Engineer: The target is the DUF2004 domain-containing protein from a Clostridiaceae bacterium, and the binder is a nanobody. What chemical problem does this site pose?

Analyst: It mixes two demands. Greasy side chains on strands and helices want to be covered, but many aspartates and glutamates surround them. A binder has to bury oil without stranding those charges or crowding them with its own acids. All structures and binding effects discussed here are calculated estimates, and only experiments could confirm them.

Engineer: These are the two sequences, each numbered from its first residue.

Target: MDTSGIFGFLKNEGFADVSKMDYDEDIVVFKFLYEFNKPELDAAKEYADENYDEDNGEDEWYEEYYMPYLTDTAADNIRNVFDDIREEFEVEGDFIIYEMERENTDGCEVVMAFANMEIEINLDDIIEDLNL

Starting nanobody: QVQLQESGGGLVQAGGSLRLSCAASGTNFVLIIMGWYRQAPGKQREWVAGISLTGSAEYADFVKGRFTISRDNAKNTVFLQMNSLKPEDTAVYYCNRARELGGGGSEPWGKGTQVTVSS

The two are predicted to dock like this:
């Protein structure tokens, strides 16, 4: 498995704070920050403004519309990169995105793991073992 | 540390309805895509329905029009409304995290919730 190639691929995508962790001989783990640009933030605001019910309060705006929209935007883009890595490097993997807090919606933290095709990945165990 | 707990199963007559729930806890990461799966005795577990974080849903052909998946992000809960139930719907039903809407779930699986449809 070309772990240095995967690391370079992630850095070339423009993600912030990309770090590599060797979990064991078979599995590599990456951690990085997906940062939203202004168009993405503006789209999420427009979506939330169009859909929230003013009578249910401003908490609904953030928790039911704004933050889920941003997370889904990040997830779609990250899945495209993940699929490109799987195809180019002939690996399998998994990823998760951490919940944003209302006080900091500028980006999402991501953990992504890869291994050769025959290796089973349990990302829940990896996250626990690495204290991530 | 993700804990997913299925509930709402039971015994129901054909043509009846049940609503299953899947409560998530023990994690600070987002369950972007959730799925319902079922396993009948002697069969492999099969995908039933999936839902994205913003509510986009897909269904297996054998339940389309009868089942509805939904989610409440504030409660971190996913539901499966099952209407017009048939004896062939009898199975243990599981929820799990998925990588894509029609994708397989991840190990480990929970105990699930039993649905039994009588004639």
């Amino acid at each position: 498995m070309d772990t240095s190639g995967i690391f370079g691929f992630l850095k070339n995508e423009g993600f912030a704070d990309v770090s590599k962790m060797d979990y064991d001989e078979d599995i590599v783990v990456f951690k990085f920050l997906y940062e939203f640009n202004k168009p993405e933030l503006d789209a999420a605001k427009e979506y939330a403004d169009e859909n929230y019910d003013e009578d249910n309060g401003e908490d609904e705006w953030y928790e039911e519309y704004y933050m889920p929209y941003l997370t889904d935007t990040a997830a779609d883009n990250i899945r495209n990169v993940f699929d490109d890595i799987r195809e180019e490097f002939e690996v399998e993997g998994d990823f998760i995105i951490y919940e944003m807090e209302r006080e900091n919606t500028d980006g999402c933290e991501v953990v992504m793991a890869f291994a050769n095709m025959e290796i089973e990945i349990n990302l829940d165990d990896i996250i626990e073992d690495l204290n991530l | 540390q993700v804990q997913l707990q299925e509930s709402g199963g039971g015994l129901v007559q054909a043509g009846g309805s049940l609503r299953l729930s899947c409560a998530a806890s023990g994690t600070n990461f987002v369950l972007i895509i959730m799925g319902w799966y079922r396993q009948a005795p002697g069969k492999q577990r099969e995908w039933v329905a999936g839902i994205s974080l913003t509510g986009s849903a897909e269904y297996a052909d054998f339940v389309k029009g009868r089942f509805t998946i939904s989610r409440d992000n504030a409660k971190n809960t996913v539901f499966l409304q099952m209407n017009s139930l048939k004896p062939e719907d009898t199975a243990v039903y599981y929820c799990n995290r998925a990588r894509e809407l029609g994708g397989g779930g991840s190990e480990p699986w929970g105990k699930g919730t039993q649905v039994t449809v009588s004639s």

Engineer: Start in CDR1, with valine in place of Phe29. In the parent, Phe29 packs on the target's Ile96, at a strand, and Tyr98, in the loop after it. What happens?

Analyst: Predicted affinity falls sharply, so the parent stays. The model finds no dependable placement for Val29, so there are no new contacts to read. A likely reason is that valine is smaller and has no aromatic ring to cover those residues.

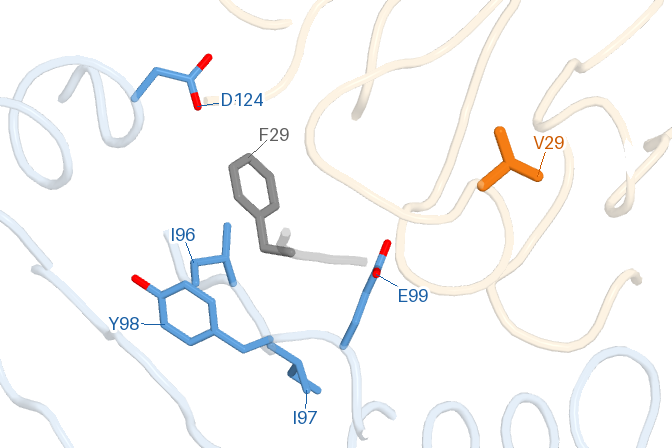
Valine in place of Phe29, laid onto the parent's pose near the target's Ile96 and Tyr98; old side chain gray, new one orange, target residues blue. Dashes in these pictures mark polar contacts in a single prediction; only those that persist from model to model count as bonds in the text.

Engineer: Next, leucine in place of Phe29 together with glutamine in place of Arg99. Arg99, in CDR3, forms salt bridges with the target's Glu92 and Asp94, and its side chain hydrogen-bonds to the backbone of Gly93.

Analyst: This variant underperforms the parent in silico and is dropped. Leu29 still packs on the target's Ile96 and Tyr98, and adds Ile127. Gln99 keeps the Gly93 bond and hydrogen-bonds to Asp94, but the salt bridges are gone. Losing the aromatic ring at 29 may contribute, though the pair can't be separated.

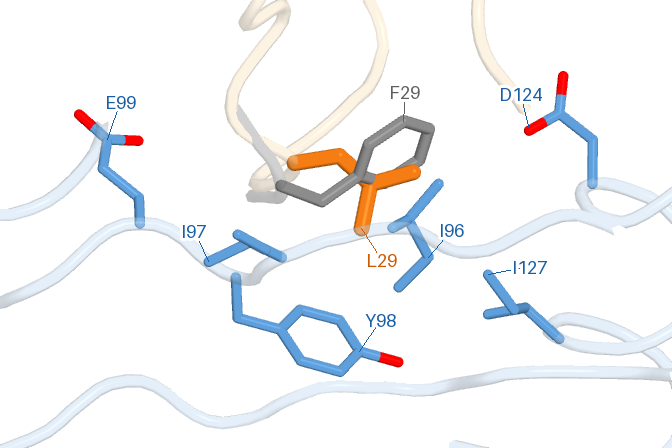
Leucine in place of Phe29, near the target's Ile96, Tyr98 and Ile127.

Engineer: Now phenylalanine in place of Ile32 and leucine in place of Thr54. Ile32, in CDR1, packs on the target's Ala75 and Ile97. Thr54, in CDR2, packs on and hydrogen-bonds to the target's Asp72.

Analyst: Predicted affinity falls, and the parent is kept. Neither new side chain is placed reliably. One plausible cost is that leucine's side chain can't hydrogen-bond to Asp72, but the bulkier phenylalanine could equally be to blame.

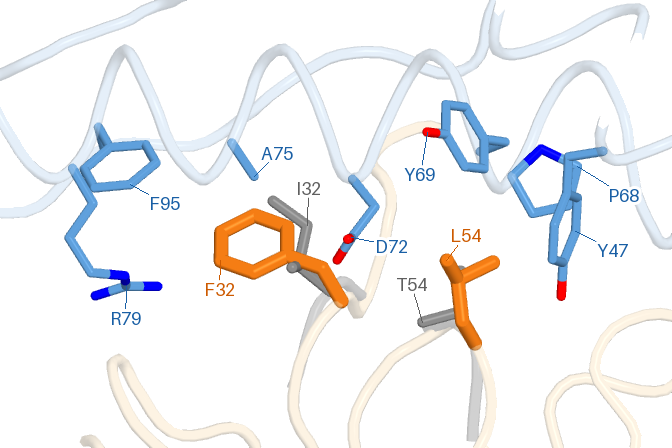
Phenylalanine in place of Ile32 and leucine in place of Thr54, near the target's Asp72 and Ala75.

Engineer: What about alanine in place of Ile32 with aspartate in place of Arg99? That trims the first side chain and reverses the charge of the second.

Analyst: The variant does far worse than the parent in silico and goes no further. Again, neither residue has a trustworthy pose. Aspartate at 99 would probably be repelled by the target's Asp94 and Glu92, but the alanine came along too, so the blame isn't assigned.

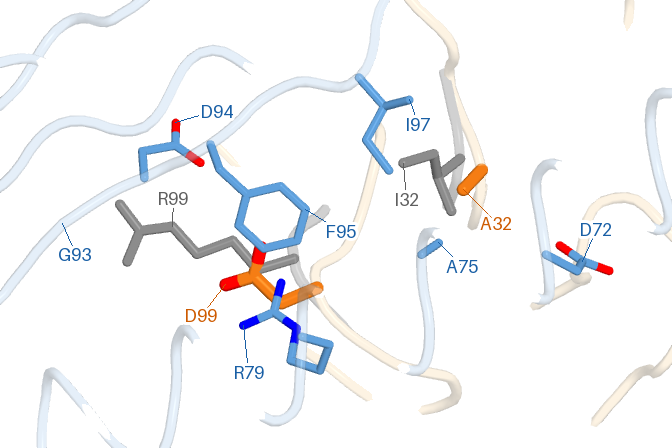
Aspartate in place of Arg99 and alanine in place of Ile32, near the target's Asp94, Ala75 and Ile97.

Engineer: Further along CDR3, take proline in place of Glu107. The glutamate makes only marginal contact with the target's Glu120 and Asn122, in a loop.

Analyst: Predicted affinity rises, and Pro107 joins the parent. Its contacts are just as marginal, so they don't explain the gain. Removing a negative charge near Glu120 may help, but that is a tentative reading.

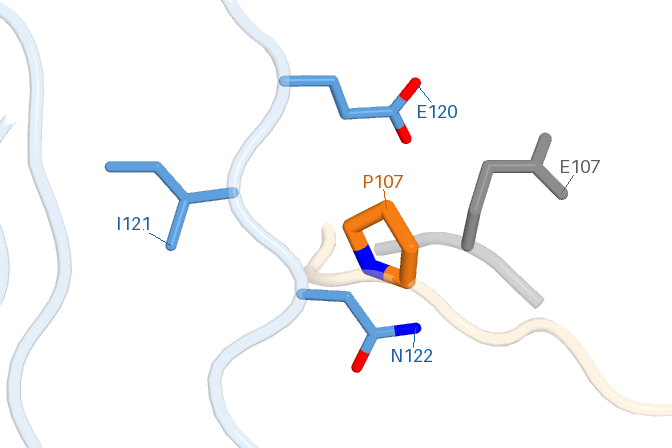
Proline in place of Glu107, near the target's Glu120 and Asn122.

Engineer: Back to two familiar positions: tyrosine in place of Phe29 and leucine in place of Arg99. In the current parent, Phe29 also reaches the target's Ile127, while Arg99 packs on Asp94 and hydrogen-bonds to the Gly93 backbone.

Analyst: This one outperforms the parent by a wide margin in silico, and both mutations carry forward. Tyr29 keeps the greasy packing and gains a hydrogen bond to the target's Asp124. Leu99 packs on the target's Phe82 and Phe95. Tyrosine's mix of ring and polar group, and leucine's oiliness, each seem to suit their surroundings, but their shares are unknown.

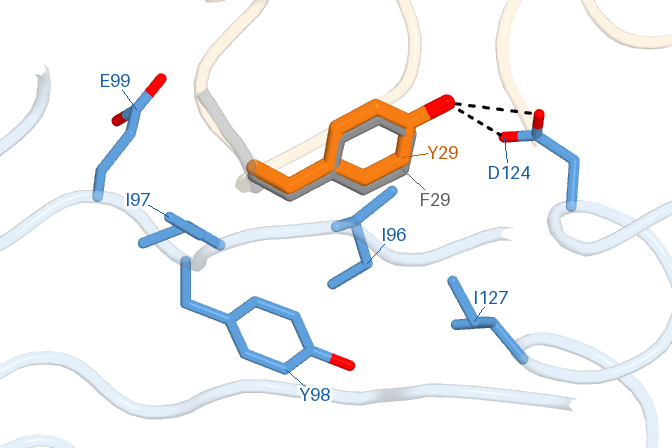
Tyrosine in place of Phe29, near the target's Ile96, Tyr98, Asp124 and Ile127.

Engineer: Next, aspartate in place of Glu100 and glutamate in place of Pro107. Glu100, in CDR3, sits near the like-charged Asp83 of the target, and Pro107 packs on the target's Glu120.

Analyst: Predicted affinity is essentially level, so the parent stands. Asp100 has only a fringe contact with the target's Arg79, and Glu107 puts a negative charge beside Glu120 again. With two mutations together, a cost at one could be hidden by the other.

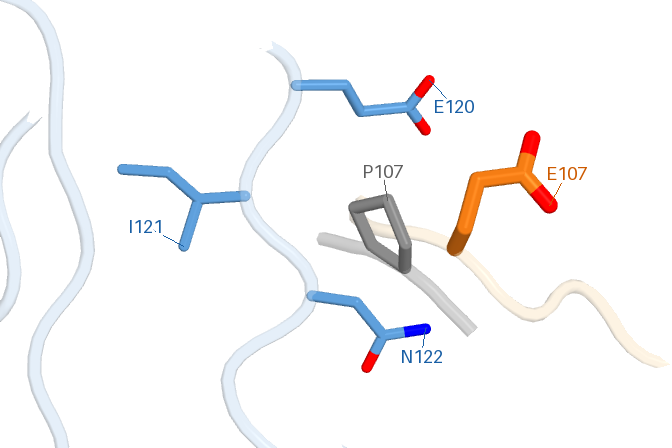
Glutamate in place of Pro107, near the target's Glu120 and Asn122.

Engineer: In CDR2, consider phenylalanine in place of Leu53 and serine in place of Thr54. Leu53 packs on the target's Pro68 and Thr71; Thr54 packs on Pro68 and Asp72 and hydrogen-bonds to Asp72.

Analyst: No real change is predicted, and the parent is retained. Phe53 packs on the same two residues, and Ser54 keeps its hydrogen bond to Asp72. The likely reason is that both swaps preserve the character of the originals: greasy at 53, small with a hydroxyl at 54.

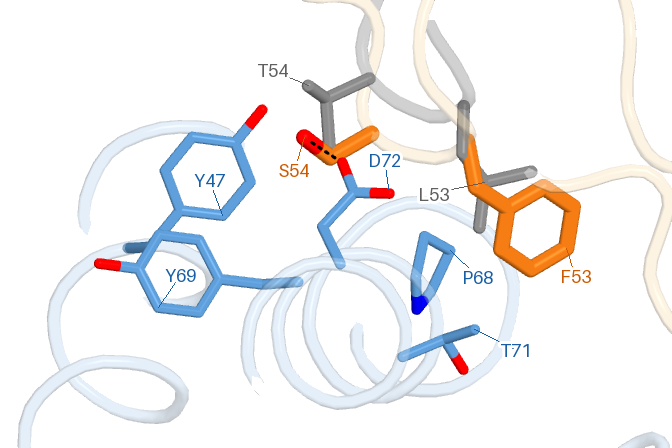
Serine in place of Thr54 and phenylalanine in place of Leu53, near the target's Pro68, Thr71 and Asp72.

Engineer: Then lysine in place of Asn28 and valine in place of Ile32, both in CDR1. Asn28 packs on the target's Tyr98 and pairs backbone to backbone with Glu99; Ile32 packs on Thr71, Ala75 and Ile97.

Analyst: Predicted affinity rises, and both mutations enter the parent. Lys28 repeats the contacts of Asn28, while Val32 keeps only Ala75. Elsewhere, the binder's Ser52 and Leu53 gain hydrogen bonds to the target's Asp72. A positive charge may suit this acidic surface, but no salt bridge from Lys28 appears, and neither mutation is isolated.

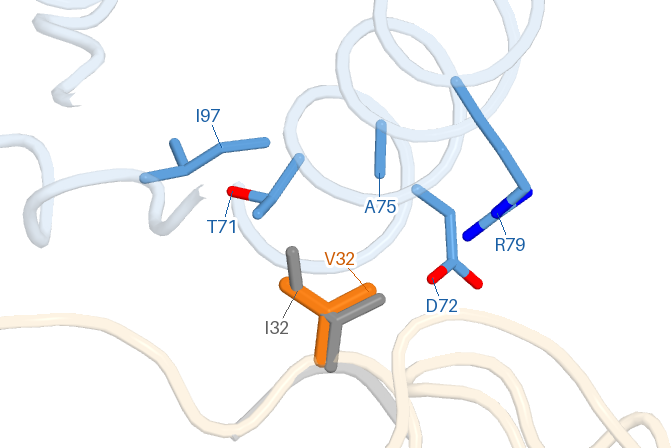
Valine in place of Ile32, near the target's Thr71, Ala75 and Ile97.

Engineer: If acids are so common here, what does arginine in place of Tyr29 do? Tyr29 packs on the target's Ile96, Tyr98, Asp124 and Ile127, and hydrogen-bonds to Asp124.

Analyst: Predicted affinity drops steeply, and the parent holds. Arg29 does form a salt bridge with Asp124, but of the greasy contacts only Ile96 remains. This is a single mutation, so the loss belongs to position 29. The charge pair probably doesn't repay the lost packing.

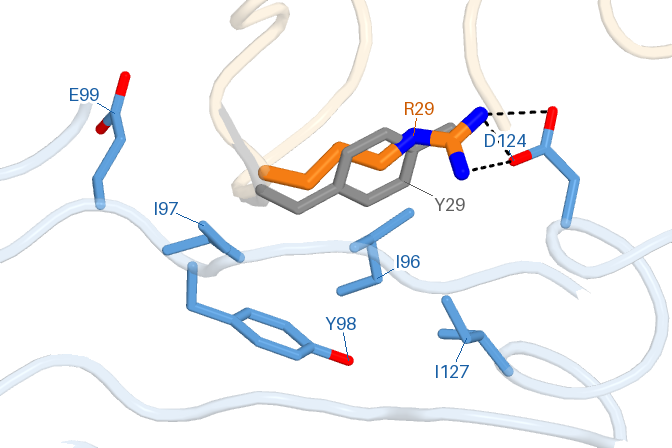
Arginine in place of Tyr29, near the target's Ile96, Tyr98, Asp124 and Ile127.

Engineer: Try arginine in place of Ala98, a CDR3 residue with no steady contact to the target.

Analyst: It underperforms the parent in silico and is set aside. Arg98 makes no steady contact either. Lys28 loses its packing on the target's Tyr98, but the contacts don't show why a change at 98 should matter.

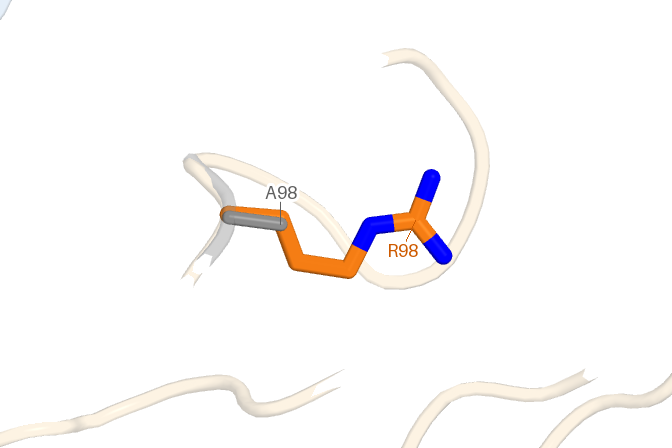
Arginine in place of Ala98, with no target residue close enough to be drawn.

Engineer: Now proline in place of Ser106 and glycine in place of Pro107. Ser106, in CDR3, hydrogen-bonds to the target's Asp94; Pro107 lies at the edge, by Glu120 and Asn122.

Analyst: The prediction hardly moves, so the parent remains. Pro106 merely skirts Asp94, and Gly107 touches nothing steadily. Proline's side chain can't replace serine's hydrogen bond, yet the pair shows no net cost, and the contacts don't say why.

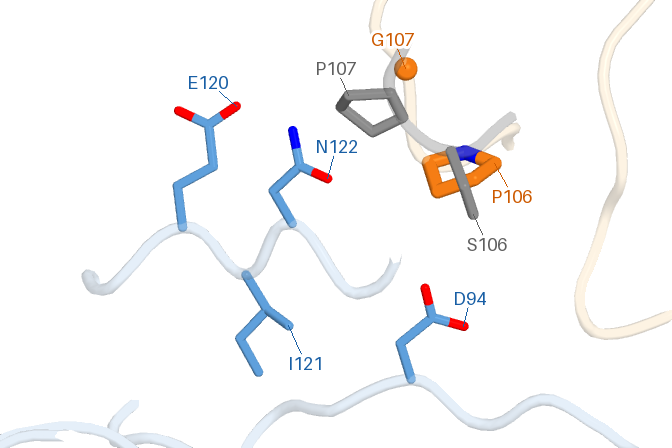
Glycine in place of Pro107 and proline in place of Ser106, near the target's Asp94 and Glu120.

Engineer: Consider valine in place of Leu53 and arginine in place of Leu99. Leu53 packs on the target's Pro68 and Thr71, and Leu99 on Phe82 and Phe95.

Analyst: Predicted affinity falls, and neither mutation is adopted. Arg99 regains a salt bridge with the target's Asp94 but loses the packing on Phe95. Val53 holds Pro68 and drops Thr71. Giving up greasy cover at 99 is a plausible cost, though not an isolated one.

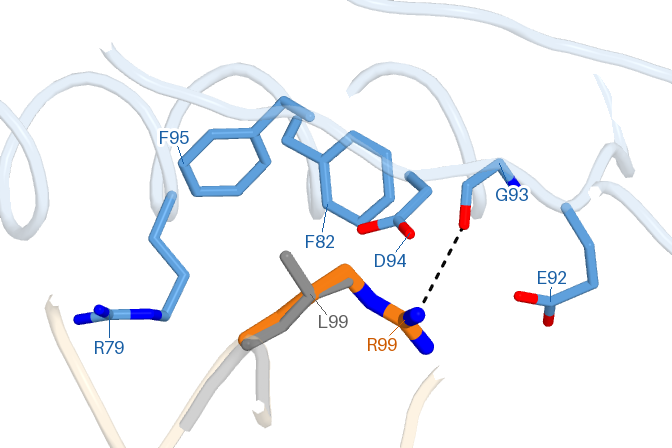
Arginine in place of Leu99, near the target's Phe82, Gly93, Asp94 and Phe95.

Engineer: Next, glycine in place of Arg97 and glutamine in place of Glu100. Arg97, in CDR3, forms a salt bridge with the target's Asp94 and hydrogen-bonds to the Phe95 backbone. Glu100 packs on Arg79, close to the like-charged Asp83.

Analyst: The variant falls far behind the parent in silico and is rejected. Neither new residue keeps a steady contact. Glycine has no side chain to replace arginine's charge, which is the likelier loss, but glutamine's part is unresolved.

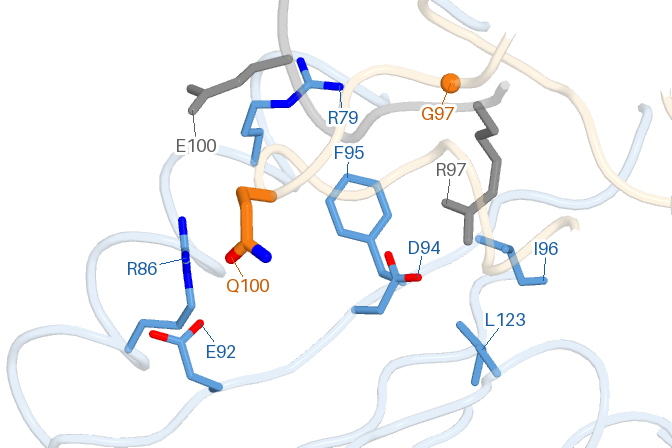
Glycine in place of Arg97 and glutamine in place of Glu100, near the target's Arg79, Asp94 and Phe95.

Engineer: And methionine in place of Tyr29 with aspartate in place of Arg97?

Analyst: Predicted affinity again falls heavily, leaving the parent as it was. Met29 packs only on the target's Ile96, and Asp97 makes no steady contact. Methionine lacks the ring and hydroxyl, while aspartate would bring a negative charge toward Asp94. Either could hurt.

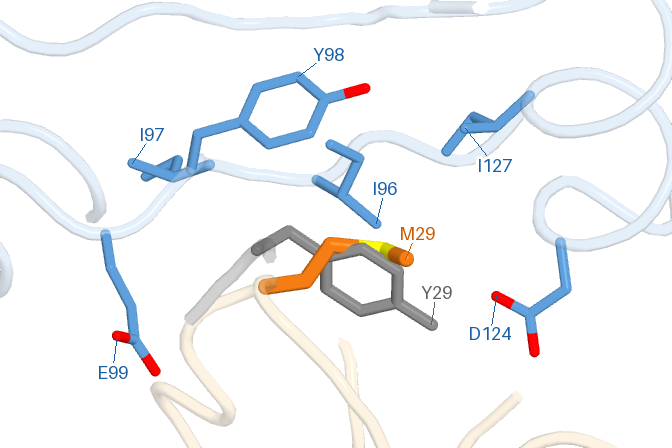
Methionine in place of Tyr29, near the target's Ile96, Tyr98, Asp124 and Ile127.

Engineer: Take isoleucine in place of Ser56 and arginine in place of Ser106. Ser56, in CDR2, has no steady contact; Ser106 hydrogen-bonds to the target's Asp94.

Analyst: This variant outperforms the parent in silico, and both mutations are carried forward. Arg106 packs on and forms a salt bridge with Asp94, and its side chain hydrogen-bonds to the Gly93 backbone. Ile56 still touches nothing steadily. The new charge pair is a reasonable explanation, but Ile56's share is untested.

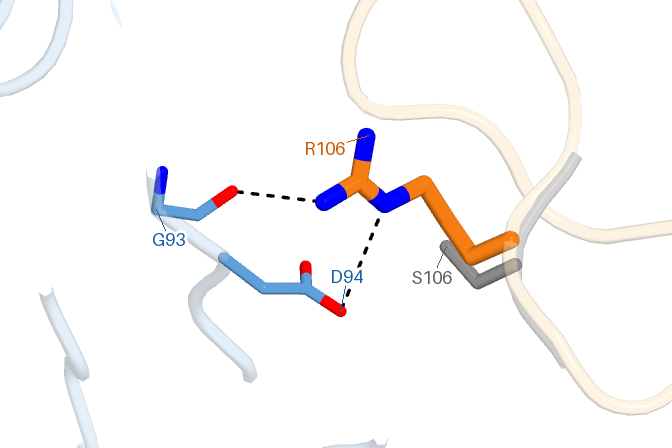
Arginine in place of Ser106, near the target's Gly93 and Asp94.

Engineer: Does leucine in place of Tyr29, on its own, keep enough of the greasy contact?

Analyst: Not by this prediction: affinity falls a long way, and the parent is unchanged. Leu29 still packs on the target's Ile96, Tyr98 and Ile127, but it loses the contacts with Asp124. Arg97 also shifts its salt bridge from Asp94 to Asp124. Oiliness alone seems insufficient without tyrosine's ring and hydroxyl.

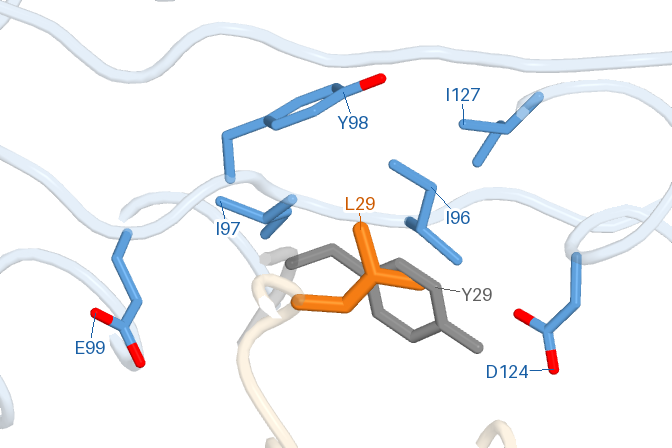
Leucine in place of Tyr29, near the target's Ile96, Tyr98, Asp124 and Ile127.

Engineer: Finally, isoleucine in place of Leu53, which packs on the target's Pro68 and Thr71 and hydrogen-bonds through its backbone to Asp72.

Analyst: Predicted affinity is about equal, so the parent stays. Ile53 packs on Pro68 and Asp72, although some hydrogen bonds to Asp72 from neighboring binder residues disappear. The similar size and oiliness of the two side chains probably explain the tie.

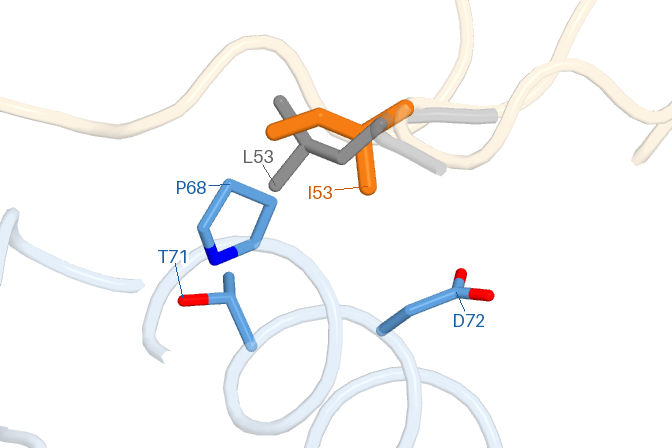
Isoleucine in place of Leu53, near the target's Pro68, Thr71 and Asp72.

Engineer: Which design stands at the end?

Analyst: The parent that includes Ile56 and Arg106. It also carries Lys28, Tyr29, Val32, Leu99 and Pro107, and is predicted to bind far better than the starting nanobody.

Final nanobody: QVQLQESGGGLVQAGGSLRLSCAASGTKYVLVIMGWYRQAPGKQREWVAGISLTGIAEYADFVKGRFTISRDNAKNTVFLQMNSLKPEDTAVYYCNRALELGGGGRPPWGKGTQVTVSS

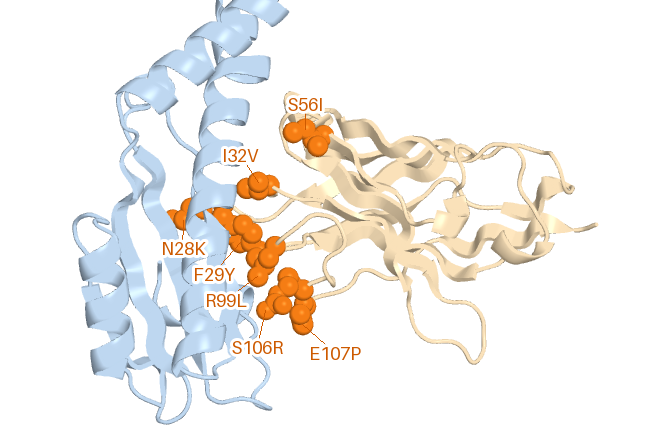
The whole final complex, with the target pale blue, the binder pale orange, and the side chains that differ from the start as orange spheres.

Engineer: So what does this target want from a binder?

Analyst: The predictions favor tyrosine at binder position 29 most clearly. It needs an aromatic ring over the target's Ile96, Tyr98 and Ile127, plus a polar group for Asp124. Leucine and arginine each fail there alone, one lacking the polar contact and the other most of the packing.

In CDR3, they favor keeping Arg97 against the target's Asp94, since both variants that lose it fare far worse, though each carries a second mutation. Arg106 appears to strengthen the same acidic spot. Position 99 seems to prefer a greasy side chain toward Phe82 and Phe95, again judged only from paired changes.

In CDR2, position 53 tolerates different greasy side chains, and 54 accepts threonine or serine, which can hydrogen-bond to Asp72. Position 32 appears to suit a mid-sized greasy residue, with less certainty.

What to avoid is swapping Tyr29's packing for charge, or placing new acids near Asp94. Contacts don't explain everything, either: Pro107 helps with hardly any, and arginine at 98 hurts with none.